A tyrosine on a loop of the target, a bacterial cupin type-2 domain-containing protein, was the most distinctive residue of this site: in the starting nanobody, side chains from both CDR1 and CDR3 converged on it.

Target sequence: MIVRQAEVVPFDFYGLEIRDYTARQEGSSSVAEIIVPGGAGHPEAWSKRSDKYYYLISGQILFNIDGDPITLNAGDLCVIKKGQHFSYSNNSVEPARMILVHTPSFDLESEVIMEYKA

Starting nanobody: QVQLAESGGGLVQAGGSLRLSCAASGRLDSGGQMGWFRQAPGKERDFVAGIWLSNGNTYYADSVKGRFTITRDNYKNTLYLQMDSLKPEDTAVYYCKGYTYSEELRRIIAVWGQGTLVTVSS

Predicted structure:
């Protein structure tokens, strides 16, 4: 089975442009492509279920993983284990492009986004 | 419906300072970010500075790092951009951006202000 990029409709999440290549299938893993515009990023979150594998195709992304800042450069892989808190931002004006794999497959109800607490 | 309103733009000499404000009317998404973007004539809108509402962490484009400071007043629901050591290349319309939950679309959406002009003369 082939999933053509042109047939995957992107959706927005906090300014991220996300193509979920596996949205229409059941399987052990999920694969998405993410375009991160300059100034965009992912809010602090963690998964109850899945490990996340972020492979950076182009650009540069600053990750924060359990409070530790880590710069991801093109060609690097960032692994976020289930239960780990992460966020990231693109601090440049140029977009960044990543592949994201979840294993087990992505489940929205297992994702926790951290909110501001007064 | 959330609206963002920028103010504080104007004409300033190179080396000078300005402080921009962005007042939000309504509730912004507390897990998202607010940010400043700018658009010079004939150019695309570029990222300037951002702040995460959940923890207050700030981040900046390389071209403004060390000269600009983004801050937020949660009580006034207002975002600020302190711009110091201004250069002619900082001349642009400056836009404020935030995120809110849309009940109609059932998702988080971006909200933009209408912009405020900053002109830096040599």
């Amino acid at each position: 089975m082939i999933v053509r990029q042109a047939e995957v409709v992107p959706f927005d999440f906090y300014g991220l442009e996300i193509r979920d290549y596996t949205a229409r299938q059941e399987g052990s893993s999920s694969v998405a492509e993410i375009i991160v515009p300059g100034g965009a990023g992912h809010p602090e979150a963690w998964s109850k279920r899945s490990d996340k594998y972020y492979y950076l195709i182009s650009g540069q992304i600053l990750f924060n993983i359990d409070g530790d800042p880590i710069t991801l450069n093109a060609g690097d892989l960032c692994v976020i284990k289930k239960g780990q808190h992460f966020s990231y931002s693109n601090n440049s004006v140029e977009p960044a492009r990543m592949i994201l794999v979840h294993t087990p497959s992505f489940d929205l109800e297992s994702e926790v986004i951290m909110e501001y607490k007064a | 419906q959330v609206q963002l309103a920028e103010s504080g733009g104007g004409l300033v000499q190179a080396g000078g300072s300005l402080r921009l404000s962005c007042a939000a009317s309504g509730r912004l998404d507390s897990g998202g970010q607010m940010g400043w973007f700018r658009q010079a004539p004939g150019k695309e809108r570029d990222f300037v500075a951002g702040i995460w509402l959940s923890n207050g962490n700030t981040y900046y484009a390389d071209s403004v790092k060390g000269r600009f400071t983004i801050t937020r007043d949660n009580y006034k629901n207002t975002l600020y951009l302190q711009m110091d050591s201004l250069k002619p290349e900082d001349t642009a319309v400056y836009y404020c951006k935030g995120y809110t939950y849309s009940e109609e679309l059932r998702r988080i959406i971006a909200v933009w202000g209408q912009g405020t002009l900053v002109t830096v003369s040599s």

That tyrosine was Y14 (numbering is sequential along each chain, including the nanobody). Nearby, the binder's CDR2 and framework lay against the target's G38–P43 stretch, S89 and N91. All structures here were predicted, and every effect on binding was judged from the modelled interface rather than measured. Each variant made one change to the parent sequence, the best design up to that point.

Y59W enlarged a CDR2 tyrosine that hydrogen-bonded to the backbone of target G39 and rested on G39, S89 and N91. The variant underperformed in silico. Tryptophan kept the hydrogen bond and the contacts with S89 and N91 but no longer packed against G39, so the larger ring probably fitted less neatly.

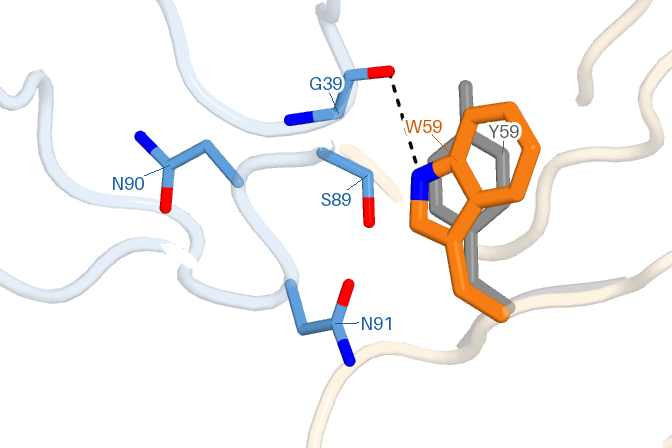
Y59W near target G39, S89 and N91, with the old side chain gray, the new one orange and target residues blue. Throughout, dashed lines are the polar contacts of just the one model drawn; the text goes by what most predictions agree on, which may be fewer bonds.

I108T altered a CDR3 isoleucine that leaned on target Y14. It underperformed the parent sequence by a wide margin, and no reliable binding pose emerged. Threonine is branched like isoleucine but smaller and polar, and likely offered the ring too little hydrophobic surface.

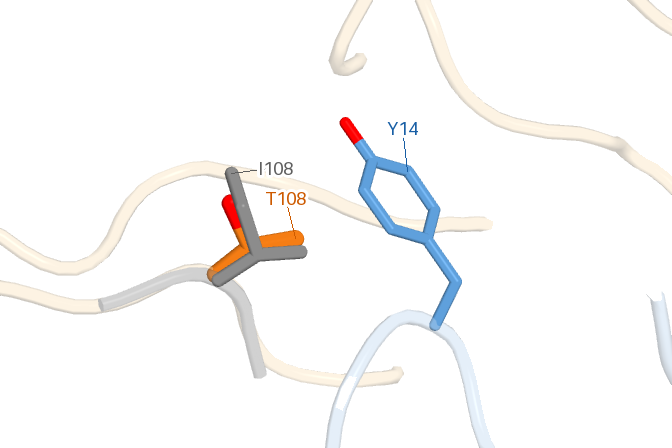
I108T beside target Y14.

Y99D replaced a CDR3 tyrosine that packed against target Y14 and hydrogen-bonded to its backbone. In silico it underperformed badly, leaving the binder's placement uncertain. A short, charged aspartate could presumably neither cover the ring nor reach the backbone.

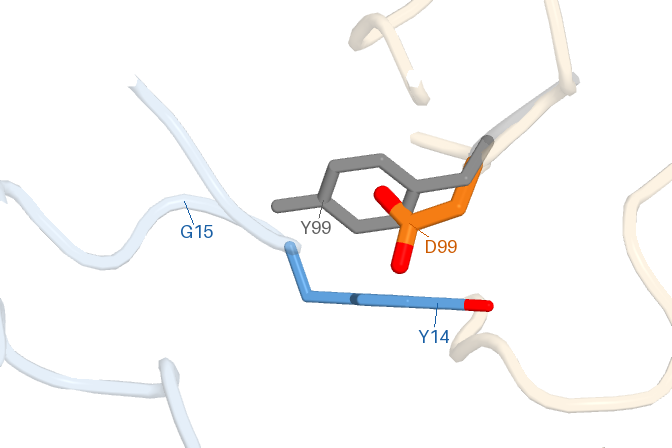
Y99D laid onto the parent's pose, near target Y14 and G15.

W52Q exchanged a CDR2 tryptophan lying across target G41, H42 and P43. This variant outperformed the starting design in silico and became the parent sequence. Glutamine packed only on P43, but the binder's Q33 now contacted target G41 and hydrogen-bonded to the backbones of G41 and Y88. Removing the bulky indole may have let the surfaces settle closer.

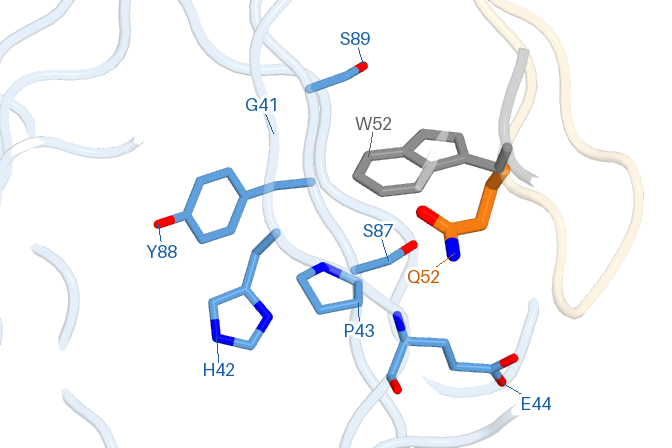
W52Q with target G41–E44 and S87–S89.

I108N put an amide in place of the isoleucine against target Y14. It heavily underperformed in silico, with no dependable pose. Asparagine is nearer to isoleucine in size than threonine is, but its polar end was probably a poor partner for the ring.

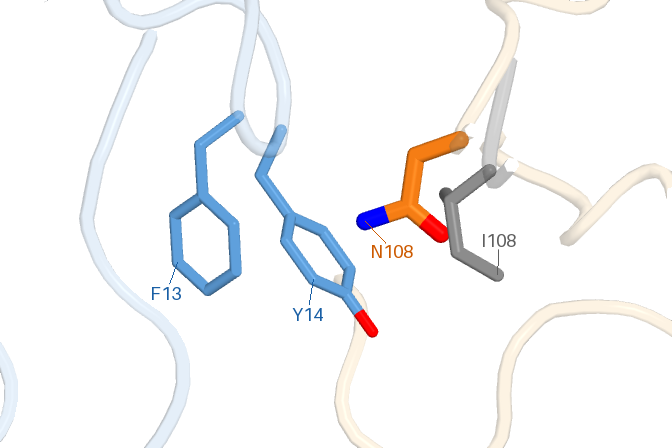
I108N laid onto the parent's pose, near target F13 and Y14.

S30L changed a CDR1 serine that lay against target Y116 and hydrogen-bonded to its backbone, partly through its own main chain. The variant underperformed severely in silico and could not be placed with confidence. Leucine's bulk may have prevented the close approach that backbone pairing needs.

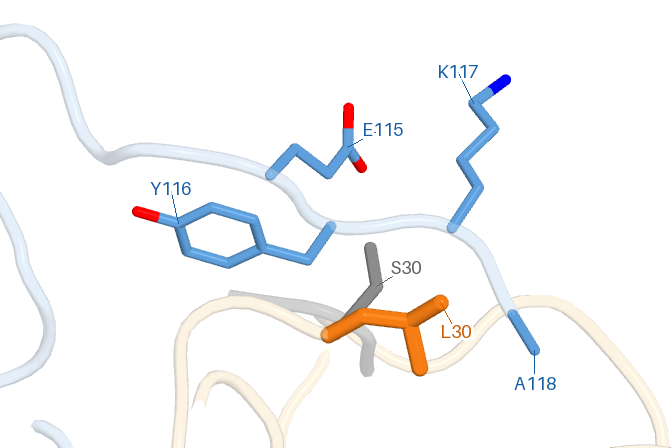
S30L alongside target E115–A118.

G31K added a long, charged side chain where a CDR1 glycine grazed target Y14, P43, E44 and I113–E115. The result underperformed sharply in silico, without a credible pose. Despite the nearby glutamates, there was probably too little room for lysine.

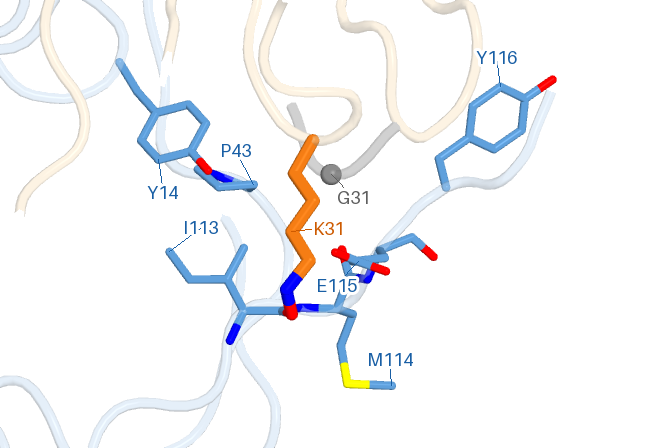
G31K among target Y14, P43 and I113–Y116.

Y59L removed the aromatic ring that, in this parent sequence, rested on target S89 and N91. It underperformed greatly in silico, and the model found no convincing arrangement. Branched leucine likely could not reproduce the flat contact of a ring.

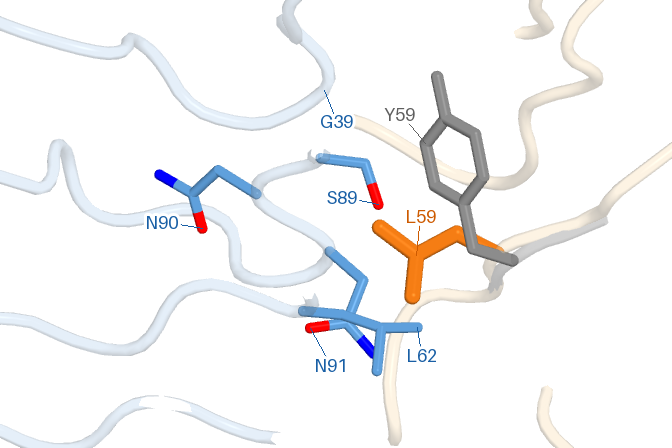
Y59L laid onto the parent's pose, near target G39, S89 and N91.

G31A added just a methyl group to the glycine that skimmed target Y14, P43, E44 and I113–E115. It outperformed in silico and was carried forward with W52Q. Alanine itself still made only light contact, but the binder's Q52 gained a hydrogen bond to the backbone of target H42, and its S54 now packed on target E44. Binder D29 also no longer sat close to the like charge of target E115. Alanine may have steadied CDR1 in a shape that suited its neighbours.

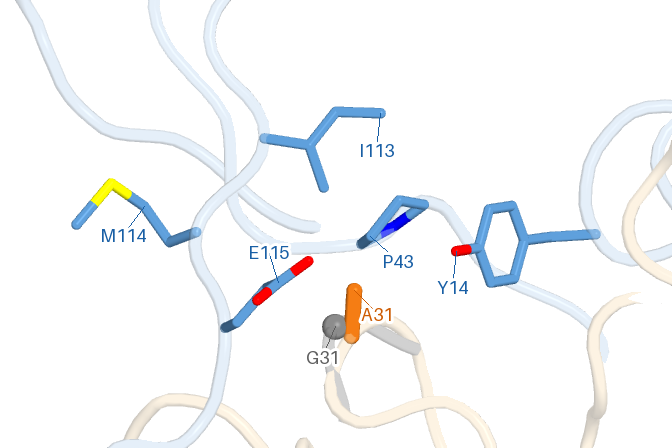
G31A among target Y14, P43 and I113–E115.

I108L swapped the isoleucine on target Y14 for its isomer. In silico, the variant underperformed by a long way and gave no trustworthy pose. Size and hydrophobicity were essentially unchanged, which suggested that the exact shape of this side chain mattered too.

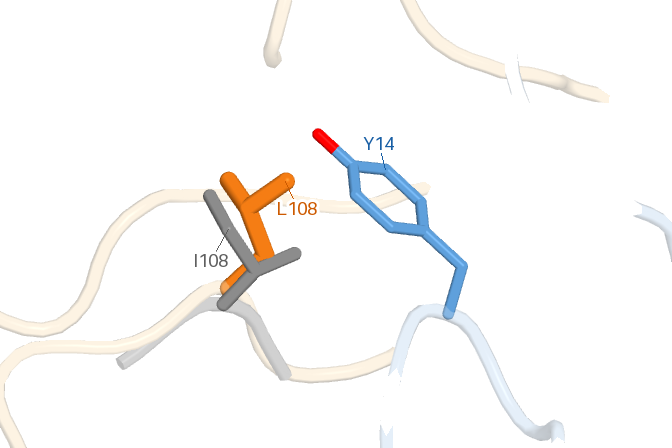
I108L laid onto the parent's pose, beside target Y14.

Y99R substituted arginine for the tyrosine that engaged both the ring and the backbone of target Y14. It underperformed drastically in silico, with the pose unresolved. Arginine has reach and can donate hydrogen bonds, but like aspartate it brought a charge where a neutral ring apparently fitted better.

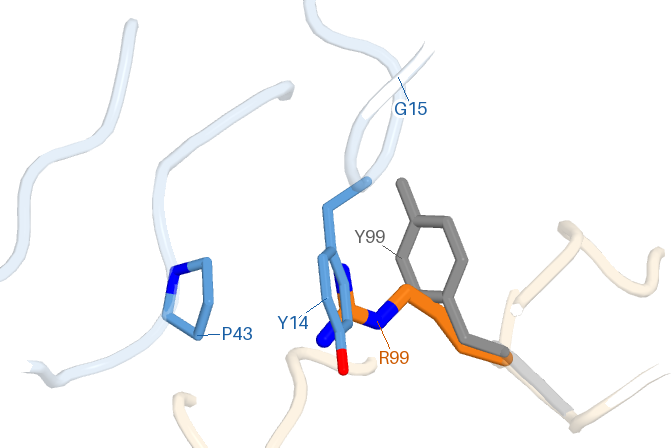
Y99R laid onto the parent's pose, near target Y14, G15 and P43.

S30T branched the serine that now hydrogen-bonded to target E115 and paired backbones with Y116. It performed on a par with the parent sequence in silico and was not retained. The backbone pairing survived, while the E115 bond and the packing of binder S54 on target E44 were lost. The pairing therefore seemed the more important feature, and a small side chain could preserve it.

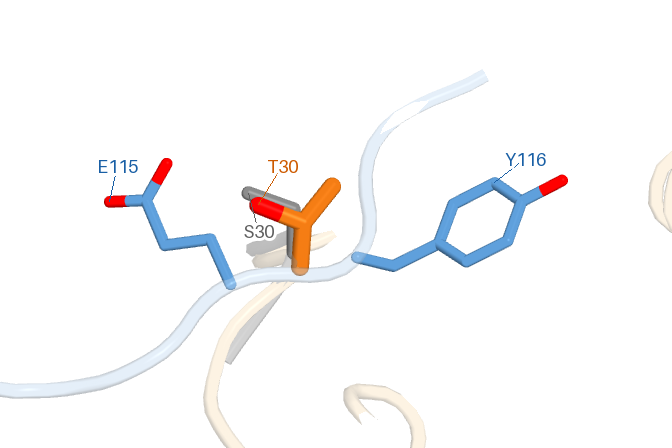
S30T beside target E115 and Y116.

Q52F replaced the glutamine that touched target P43 and hydrogen-bonded to the backbone of H42. The variant outperformed in silico and, with G31A, formed the new parent sequence. Phenylalanine kept the P43 contact and also lay against target S87, Y88 and S89, although the H42 bond disappeared, as did one between the backbone of binder Y60 and target N91. A single ring plausibly filled this space more fully than glutamine without tryptophan's bulk.

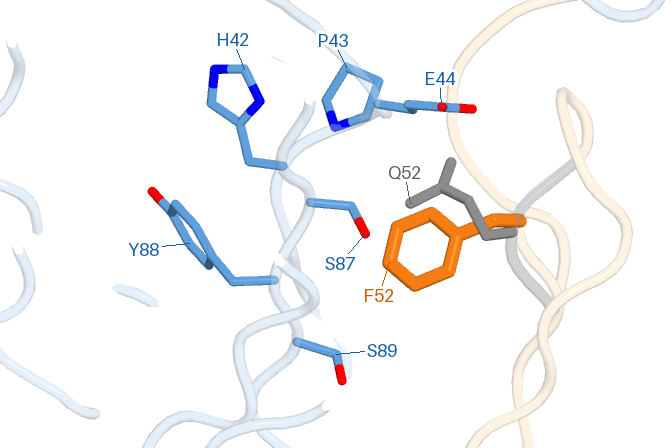
Q52F with target H42–E44 and S87–S89.

Q33N shortened a CDR1 glutamine that by then only brushed target G41, H42 and P43. In silico it roughly matched the parent sequence, which stayed in place. Asparagine still grazed G41 and P43, and binder S54 stopped packing on target E115. With the earlier hydrogen bonds of Q33 already gone, there was probably little to lose.

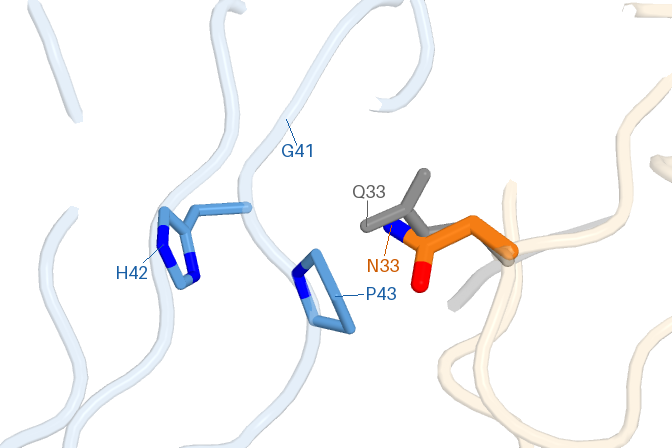
Q33N near target G41, H42 and P43.

A31Y placed a large ring where alanine lightly touched target Y14 and I113–E115. It underperformed steeply in silico, and no pose was well supported. Taken with lysine, this pointed to a gap that held a methyl group but not a large side chain.

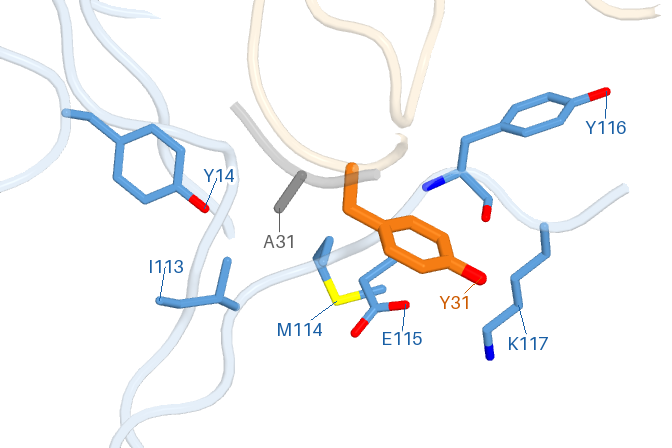
A31Y laid onto the parent's pose, near target Y14 and I113–K117.

Y59E introduced an acid in place of the tyrosine on target S89 and N91. This variant underperformed in silico by a large margin and lacked a reliable pose. Like leucine, glutamate offered no ring, and its charge had no evident partner among those neutral residues.

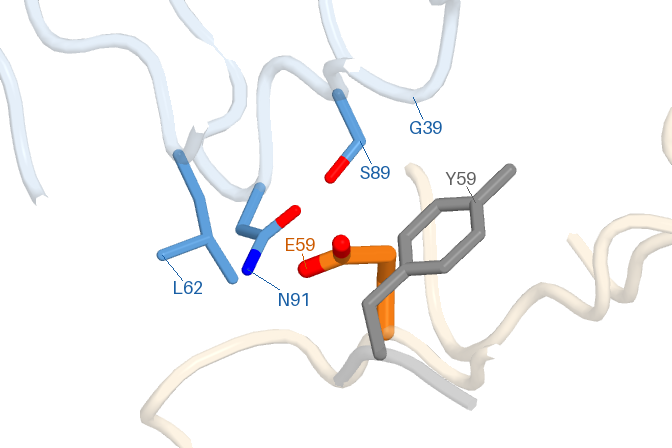
Y59E laid onto the parent's pose, near target G39, S89 and N91.

S54K changed a CDR2 serine that hydrogen-bonded to target E44 and nestled against E44, M114 and E115. It underperformed strongly in silico. Lysine did form a salt bridge with E44 and kept the M114 contact, while binder Y59 regained its hold on target G39 and binder S30 packed on target Y116. However, binder F52 lost its packing on target P43 and Y88, and binder F37 on G39. The long side chain seemed to shift the interface at a cost the charge pair could not repay.

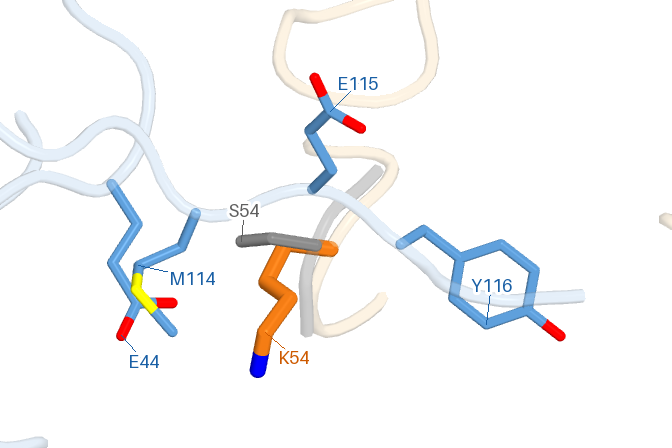
S54K with target E44, M114, E115 and Y116.

D29A trimmed a CDR1 aspartate that hydrogen-bonded to target Y14 and packed against it. The variant underperformed the parent sequence by far in silico. Alanine made no lasting target contact, and binder S54 lost its packing on target E44 and E115, suggesting that the aspartate helped position more than its own loop.

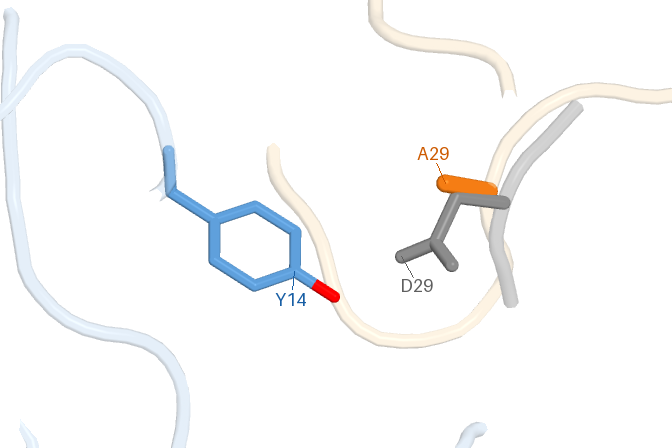
D29A beside target Y14.

I108F offered target Y14 an aromatic ring in place of the isoleucine it lay against. It underperformed in silico, though less severely than the other changes at this position. Phenylalanine still packed on Y14, and binder Q33 gained a hydrogen bond to the backbone of target G41. These contacts did not explain the decline, although a poorer fit of shape was possible.

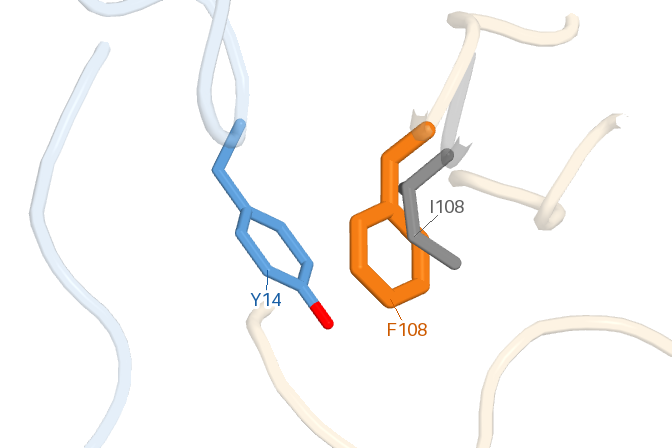
I108F beside target Y14.

The best design overall was G31A+W52F, with position 52 reached by way of glutamine. It far outperformed the starting nanobody in silico, and its interface was predicted with confidence.

Final sequence: QVQLAESGGGLVQAGGSLRLSCAASGRLDSAGQMGWFRQAPGKERDFVAGIFLSNGNTYYADSVKGRFTITRDNYKNTLYLQMDSLKPEDTAVYYCKGYTYSEELRRIIAVWGQGTLVTVSS

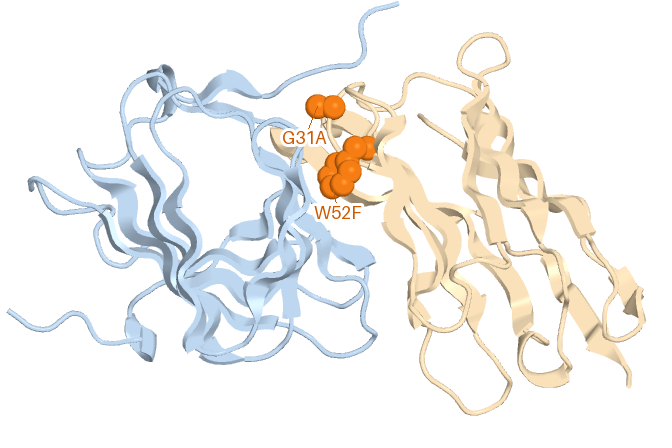
The final complex, with the target pale blue, the binder pale orange and side chains that differ from the start as orange spheres.

The predictions favored a binder that surrounded target Y14 with D29 for a hydrogen bond, Y99 for ring packing and a backbone bond, and I108 for a closely shaped hydrophobic contact. Every change tried at these positions lowered predicted binding. On the adjoining surface, they favored single aromatic rings: phenylalanine at binder position 52, between target P43 and S87–S89, and tyrosine at 59, over target S89 and N91.

Toward target E44 and I113–Y116, the preference was for small binder residues: serine or threonine at 30 to keep the backbone pairing, alanine at 31 and serine at 54. Position 33 accepted either amide. The changes to avoid, by these predictions, were bulky side chains at 30 and 31, tryptophan at 52 or 59, a non-aromatic residue at 59 or 99, and lysine at 31 or 54, even with the target's glutamates within reach.